# Mutating a nanobody against a colicin D immunity protein domain

The target is a bacterial colicin D immunity protein domain-containing protein.

Target sequence: MTKREQLYYLLEAFKRGEYDIPTFCEAYQDVFYPDIPYDELTHSELAVFDALGEVVARFSPHEDDFKACPGFYRTAKEIEAAIQKASSDLSKQS

Starting nanobody, numbered sequentially along the chain: QVQLVESGGGLVQPGRSLRLSCAASGYEISKYRSAWYRQAPGKQRELVASILPNGDTPYADSVKGRFTISRDNGKNTVYLQMNSLKPEDTAVYYCNVGAGAYWGQGTQVTVSS

In silico complex, binder last:
């Protein structure tokens, strides 16, 4: 599977309930970084997947992270919202 | 098996510098967030600095302008350059990678005259 196909698969698998938030974040980063698939994505797709990657990389399950760096880390609910936004943005591009 | 090994701690005078290293094995740090935390005796652990896969580097206010987090993906190693050290920087420093899942054993930094 190409990275593009894997990224779309992860979004759909999350929608089907096949991933919890920590597992999704790890899988997403494993596909998207460090070699971002510039050659496989349109400019508009890249903008969506890059924005999602920035949010996913900031996921933390630890309360002391949020105290130490207010406004930097993302909760599981924020990750879920970002995934939903990414899926919505991608569907508007076709 | 993931291993994180911190090194570079020691006893230094105020105003001096140290460079901490965190060598990772079994985990590709270029894909995930890496961070340094510290814990002084009798205090809660606090985040010092993070480096994201995209290169963003947020810092705690107490260390901004003095500390620099960086990484070398080829060596699978994260660094913390600590300049202008103060007695209040005295702590055990811990490396953390992934979604907070993996921790090193810590390295002691003591800043004292």
């Amino acid at each position: 599977m190409t990275k593009r196909e894997q990224l779309y698969y992860l979004l759909e698998a999350f929608k089907r309930g096949e991933y919890d938030i920590p597992t999704f974040c790890e899988a997403y980063q494993d596909v998207f970084y460090p070699d971002i698939p510039y050659d496989e994505l349109t400019h508009s797709e890249l903008a969506v997947f890059d924005a999602l990657g920035e949010v996913v990389a900031r996921f933390s399950p630890h309360e002391d992270d949020f105290k130490a760096c207010p406004g930097f880390y993302r909760t599981a609910k924020e990750i879920e919202a970002a995934i939903q936004k990414a899926s919505s943005d991608l569907s508007k591009q076709s | 098996q993931v291993q994180l090994v911190e090194s570079g701690g020691g006893l230094v005078q105020p105003g001096r510098s140290l460079r901490l290293s965190c060598a990772a094995s079994g985990y590709e740090i270029s894909k995930y967030r890496s961070a340094w935390y510290r814990q002084a005796p009798g205090k809660q652990r606090e985040l010092v600095a993070s480096i994201l896969p995209n290169g963003d580097t947020p810092y705690a206010d107490s260390v901004k302008g003095r500390f620099t987090i960086s990484r070398d993906n080829g060596k699978n190693t994260v660094y913390l350059q600590m300049n202008s050290l103060k007695p209040e920087d005295t702590a055990v420093y811990y490396c953390n990678v992934g979604a907070g899942a993996y921790w090193g054993q810590g390295t002691q930094v003591t800043v004292s005259s």

Every structure and effect on binding described here comes from computation rather than experiment.

## Tyr32 to His, Ala99 to Ser

The nanobody's Tyr32, in the CDR1 loop, rests against target Glu26 and Gln29, and its Ala99, in CDR3, against target Phe59. What do histidine and serine do here?

The pair is predicted to strengthen binding, and this variant becomes the working design. His32 keeps both contacts and adds a hydrogen bond to target Asp30, while Ser99 only grazes the surface. The new bond may help, though neither mutation is tested alone.

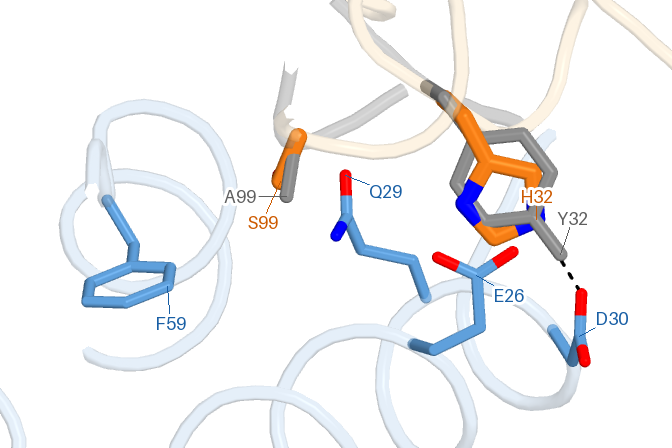
Tyr32 to His and Ala99 to Ser near target Glu26, Gln29, Asp30 and Phe59, with old side chains gray, new ones orange and target residues blue. Here and below, any dashes link polar atoms that lie close in one sampled model; the text goes by what most predictions agree on, which may be fewer bonds.

## Pro58 to Leu

In CDR2, Pro58 lies against target Cys69 and Phe72. How does leucine compare?

The prediction hardly moves, so proline stays. Leu58 touches the same pair, suggesting that another nonpolar side chain can serve, although binder Ser50 loses its hydrogen bond to target Tyr73.

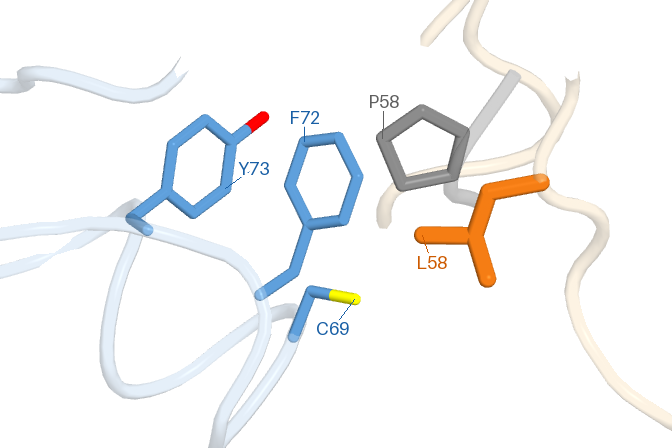
Pro58 to Leu beside target Cys69, Phe72 and Tyr73.

## Arg33 to Pro, Ser50 to Thr, Leu52 to Glu

Binder Arg33 forms a salt bridge with target Asp65, binder Ser50 bonds to target Tyr73, and binder Leu52 leans on target Arg58 and Phe72. What if all three change?

The calculation strongly disfavors the variant and finds no reliable binding arrangement. Losing the salt bridge and putting charge at a nonpolar contact could both contribute.

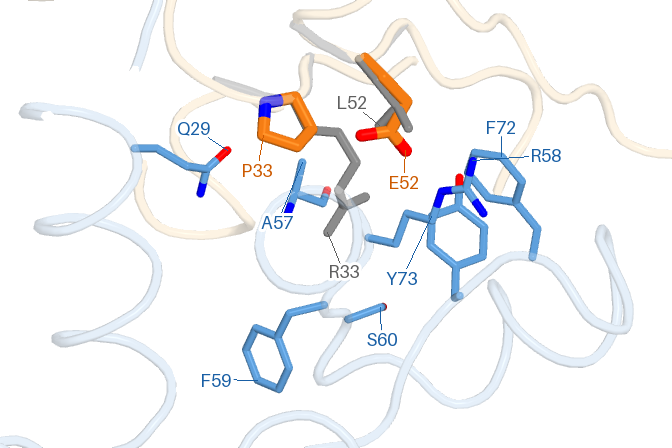
Arg33 to Pro and Leu52 to Glu, overlaid on the earlier pose near target Arg58, Phe59 and Phe72.

## Lys31 to Arg, Ser99 to Tyr

CDR1's Lys31 lies along target Asp30, Tyr33 and Pro34, bonding to the Asp30 backbone, while binder Ser99 makes little contact. How do larger side chains fare?

They come out behind in the prediction. Arg31 gains a salt bridge to target Asp30, and Tyr99 meets target Cys25, Phe59 and Pro61. However, Arg31 nears the target's positive Lys3 and binder His32 loses its hydrogen bond, which may outweigh those gains.

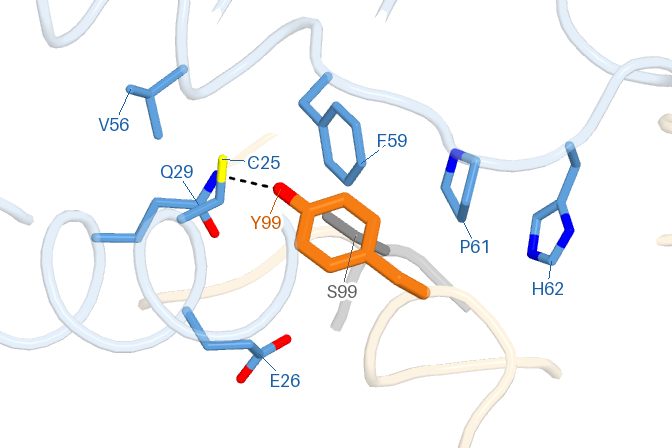
Ser99 to Tyr among target Cys25, Gln29, Phe59 and Pro61.

## Lys31 to Thr, Asp56 to Val, Pro58 to Val

CDR2's Asp56 pairs with target Arg58. What happens when it changes along with the binder's Lys31 and Pro58, which touch target Asp30 and Phe72 respectively?

Binding is predicted to weaken sharply, with no dependable model of the complex. Valine cannot keep the salt bridge, but the three effects cannot be separated.

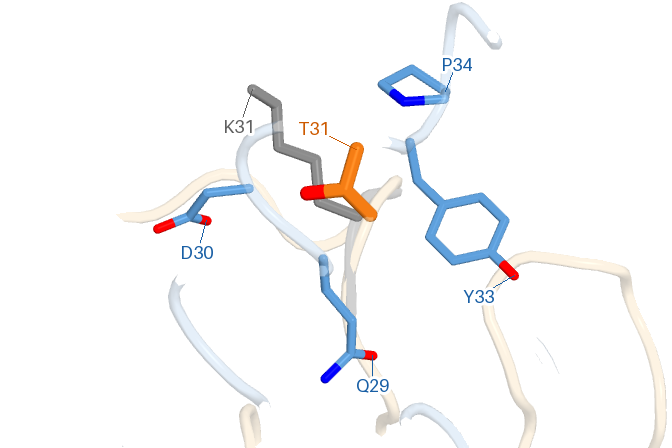
Lys31 to Thr, overlaid on the earlier pose near target Asp30, Tyr33 and Pro34.

## Arg33 to Phe, Ser99 to Arg

Besides its salt bridge, binder Arg33 bonds to the backbone of target Phe59, a residue that binder Ser99 brushes. What comes of removing one arginine and adding another?

This variant falls far behind in the prediction, and its placement is uncertain. Phenylalanine's inability to make those polar interactions may be part of the reason.

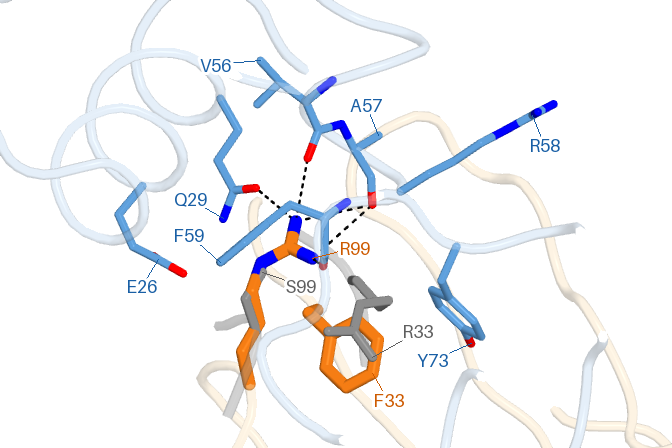
Arg33 to Phe and Ser99 to Arg near target Glu26, Phe59 and Tyr73.

## Tyr27 to Phe, Tyr59 to Val, Gly98 to Lys

Target Glu26 takes a hydrogen bond from CDR1's Tyr27 and a light touch from CDR3's Gly98. Binder Tyr59 skims target Ala68 and Cys69. How does replacing all three play out?

The calculation disfavors it. Lys98 reaches target Glu26, but Phe27 has no lasting contact and Val59 remains peripheral. Losing Tyr27's hydroxyl or glycine's flexibility could be responsible.

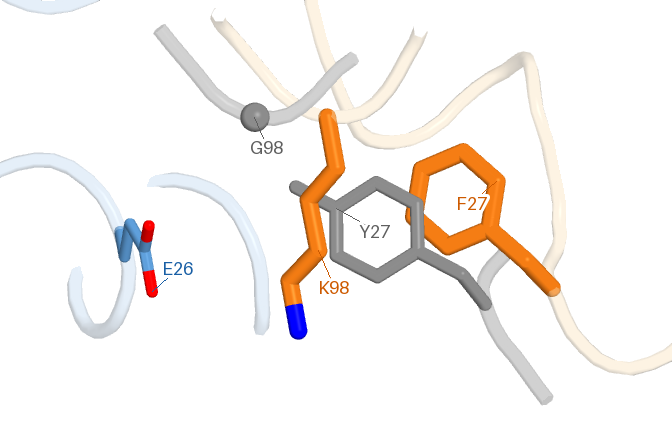
Tyr27 to Phe and Gly98 to Lys around target Glu26.

## Pro58 to Lys, Tyr102 to His

Binder Pro58 sits on target Cys69 and Phe72, whereas CDR3's Tyr102 has no consistent partner. What do lysine and histidine bring?

Predicted binding is much weaker, and no clear pose emerges. A charge on that nonpolar patch is a plausible cause, though histidine may contribute.

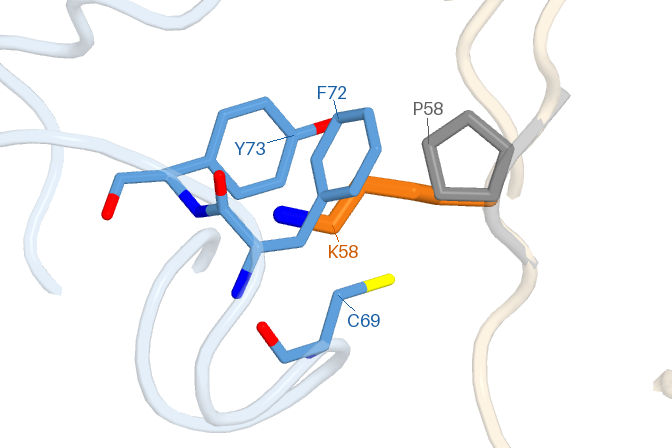
Pro58 to Lys, overlaid on the earlier pose beside target Cys69 and Phe72.

## Leu52 to Glu

Binder Leu52 touches both the target's positive Arg58 and its aromatic Phe72. What does glutamate do on its own?

It is heavily disfavored by the calculation, which cannot place the nanobody reliably. The site appears to need nonpolar packing despite the nearby charge, and this mutation could suffice to explain the earlier triple variant containing it.

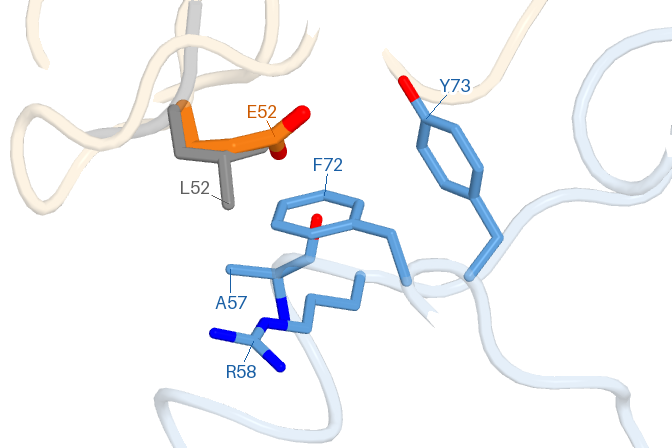
Leu52 to Glu near target Arg58 and Phe72.

## Asp56 to Glu

Binder Asp56 forms a salt bridge with target Arg58. Does the acid's length matter?

The calculation sees little difference, and aspartate stays. Glu56 keeps the bridge, presumably because the flexible partners can absorb an extra carbon.

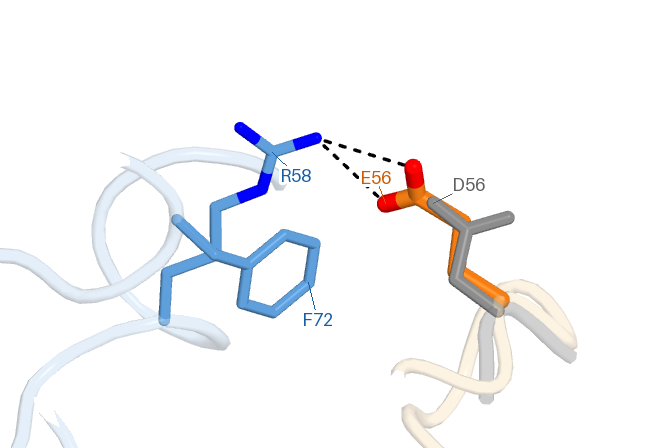
Asp56 to Glu beside target Arg58 and Phe72.

## Gly98 to Ser

Binder Gly98 only just reaches target Glu26. What does a small polar side chain change?

It is predicted to weaken binding. Ser98 hydrogen-bonds to target Glu26, but binder Tyr27 stops packing against that residue. The new bond may come at the expense of a better arrangement.

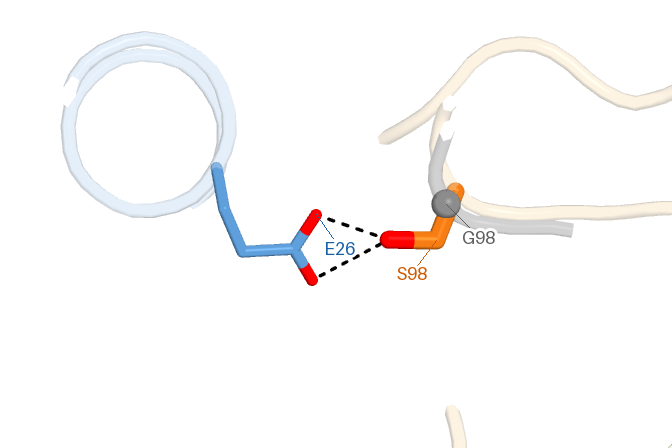
Gly98 to Ser next to target Glu26.

## Lys31 to Ile, His32 to Thr

Together, these CDR1 residues cover target Glu26, Gln29, Asp30, Tyr33 and Pro34. How do shorter, branched side chains compare?

They trail far behind in the prediction, without a trustworthy pose. Both original residues hydrogen-bond to target Asp30, and the replacements may lack the reach or chemistry to do so.

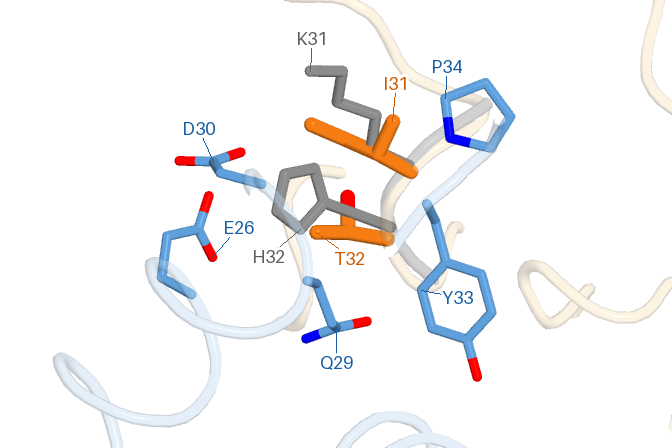
Lys31 to Ile and His32 to Thr, overlaid on the earlier pose near target Glu26, Asp30 and Tyr33.

## Pro58 to Arg

What if binder Pro58, against target Cys69 and Phe72, becomes arginine with nothing else changed?

Modelled binding drops steeply, and the binding geometry is unresolved. Since leucine is tolerated and the lysine variant is not, this patch probably suits long, positive side chains poorly.

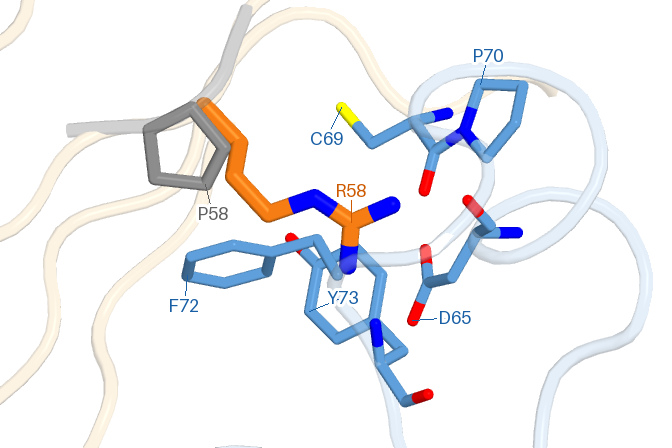
Pro58 to Arg, overlaid on the earlier pose near target Cys69, Phe72 and Tyr73.

## Gly100 to Leu

CDR3's Gly100 makes only glancing contact with target His62. What follows from giving it a nonpolar side chain?

The variant comes out ahead in the prediction and becomes the working design. Leu100 settles against target Pro22, Thr23 and Glu26. Its neighbor Ser99 now meets target Cys25 and makes a backbone hydrogen bond to target Glu26. Leucine seems to seat the loop against this helix.

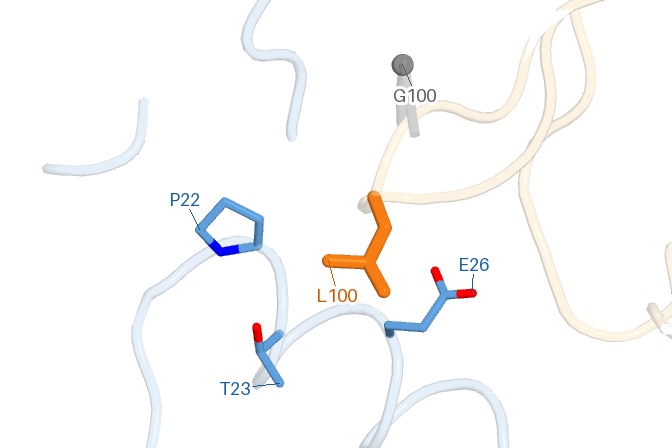
Gly100 to Leu by target Pro22, Thr23 and Glu26, with the old binder overlaid on the new pose.

## Ile29 to Leu, Pro58 to Ala, Ala101 to Gly

Binder Pro58 now rests on target Phe72, while Ile29 in CDR1 and Ala101 in CDR3 have no stable target contacts. What do three modest changes add up to?

They are favored by the calculation, and all join the working design. Ala58 touches target Cys69 and Phe72, Gly101 grazes target Pro61 and His62, and Leu29 still has no partner. The binder's Leu47 and Ser50 gain packing and its Asn96 bonds to target His62, although its Arg33 loses the salt bridge. Smaller residues may allow a closer fit, but no single mutation can take the credit.

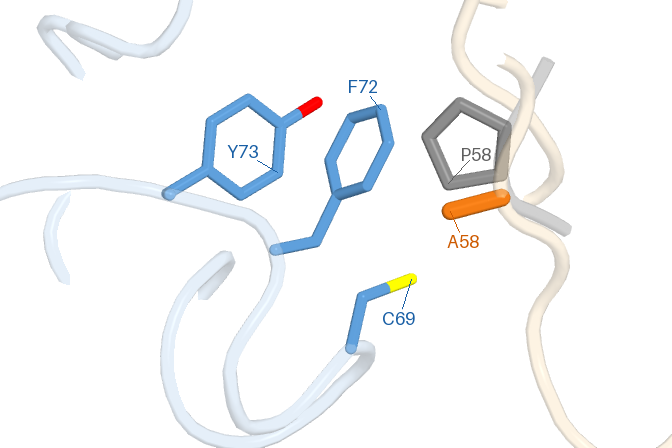
Pro58 to Ala beside target Cys69, Phe72 and Tyr73.

## Lys31 to Tyr, Leu52 to His

Binder Lys31 still bonds to target Asp30, and binder Leu52 still meets target Arg58 and Phe72. How do rings fare here?

The prediction puts them far behind. Tyr31 keeps target Tyr33 and Pro34 but loses Asp30. His52 bonds to the backbone of target Ala57 and touches target Phe72 and Tyr73, giving up Arg58. Either loss could matter.

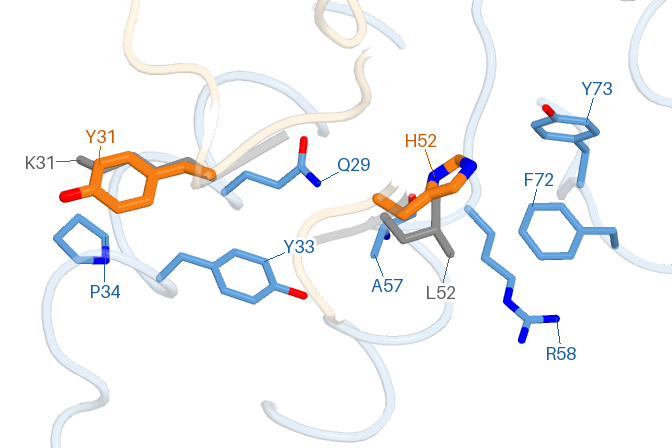
Lys31 to Tyr and Leu52 to His near target Tyr33, Pro34, Ala57 and Phe72.

## Tyr102 to Asn

Binder Tyr102 now lightly brushes target Glu26. Does asparagine make a difference?

Binding is predicted to weaken. Asn102 has no persistent contact, and elsewhere the nanobody gains hydrogen bonds but loses packing on target Cys25, His62 and Phe72. The local contacts do not explain the result, so the effect may be indirect.

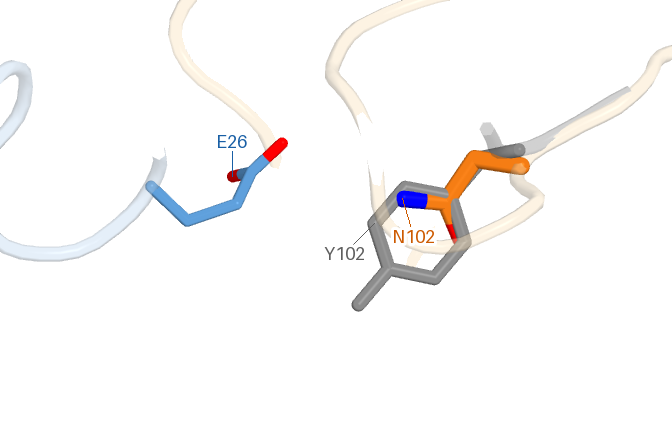
Tyr102 to Asn near target Glu26.

## His32 to Trp, Pro53 to Val, Gly98 to Tyr

The binder's His32 and Gly98 both adjoin target Glu26, and CDR2's Pro53 fits against target Tyr33 and Ala57. What does extra bulk do?

The calculation disfavors it by a wide margin and yields no convincing pose. Two large rings may crowd the target helix, and losing proline could alter CDR2.

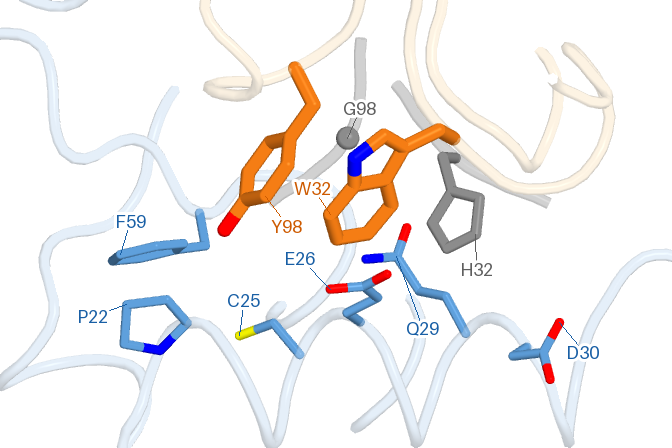
His32 to Trp and Gly98 to Tyr near target Glu26, Gln29 and Asp30.

## Ser30 to Asn, Asn54 to Ser

CDR1's Ser30 touches target Pro34, and CDR2's Asn54 hydrogen-bonds to target Glu54. What if they trade side chains?

The prediction is essentially level, leaving the working design unchanged. Asn30 keeps its contact while Ser54 loses the bond, which suggests that bond contributes little.

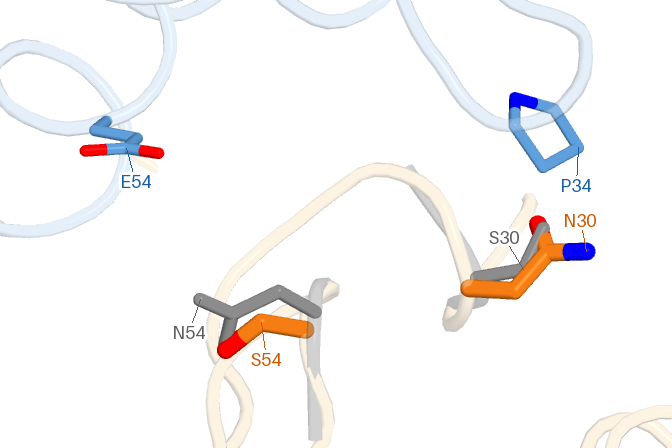
Ser30 to Asn and Asn54 to Ser beside target Pro34 and Glu54.

## The resulting design

The best design carries Ile29 to Leu, Tyr32 to His, Pro58 to Ala, Ala99 to Ser, Gly100 to Leu and Ala101 to Gly. It comes out far ahead of the start in the prediction, with a confidently modelled interface.

Final sequence: QVQLVESGGGLVQPGRSLRLSCAASGYELSKHRSAWYRQAPGKQRELVASILPNGDTAYADSVKGRFTISRDNGKNTVYLQMNSLKPEDTAVYYCNVGSLGYWGQGTQVTVSS

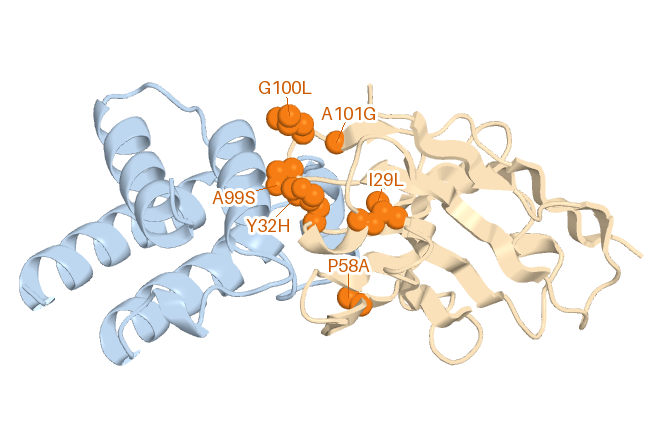
The final complex, with the target pale blue, the binder pale orange and side chains that differ from the start as orange spheres.

## What this target wants

Along the target helix from Pro22 to Asp30, the predictions favor nonpolar packing from binder Leu100 amid hydrogen bonds from binder Tyr27, Lys31, His32 and Ser99. Only leucine's benefit is isolated. Every variant replacing Lys31 falls behind, though always alongside other mutations. The same holds for binder Arg33, even though the final design does without its salt bridge.

Around target Phe72, the predictions favor nonpolar residues: leucine at binder position 52 and alanine at 58, where proline and leucine also appear acceptable. Either acid at binder position 56 can pair with target Arg58. The nanobody's framework adds Tyr37, Leu47 and Trp103 against the target stretch from His62 to Cys69, although no variant tests them.

The calculations argue against glutamate at binder position 52, positive charge at 58, replacing Gly98 and shrinking Tyr102 to asparagine. They also caution against chasing hydrogen bonds, since several variants gain one, disturb existing packing and come out behind.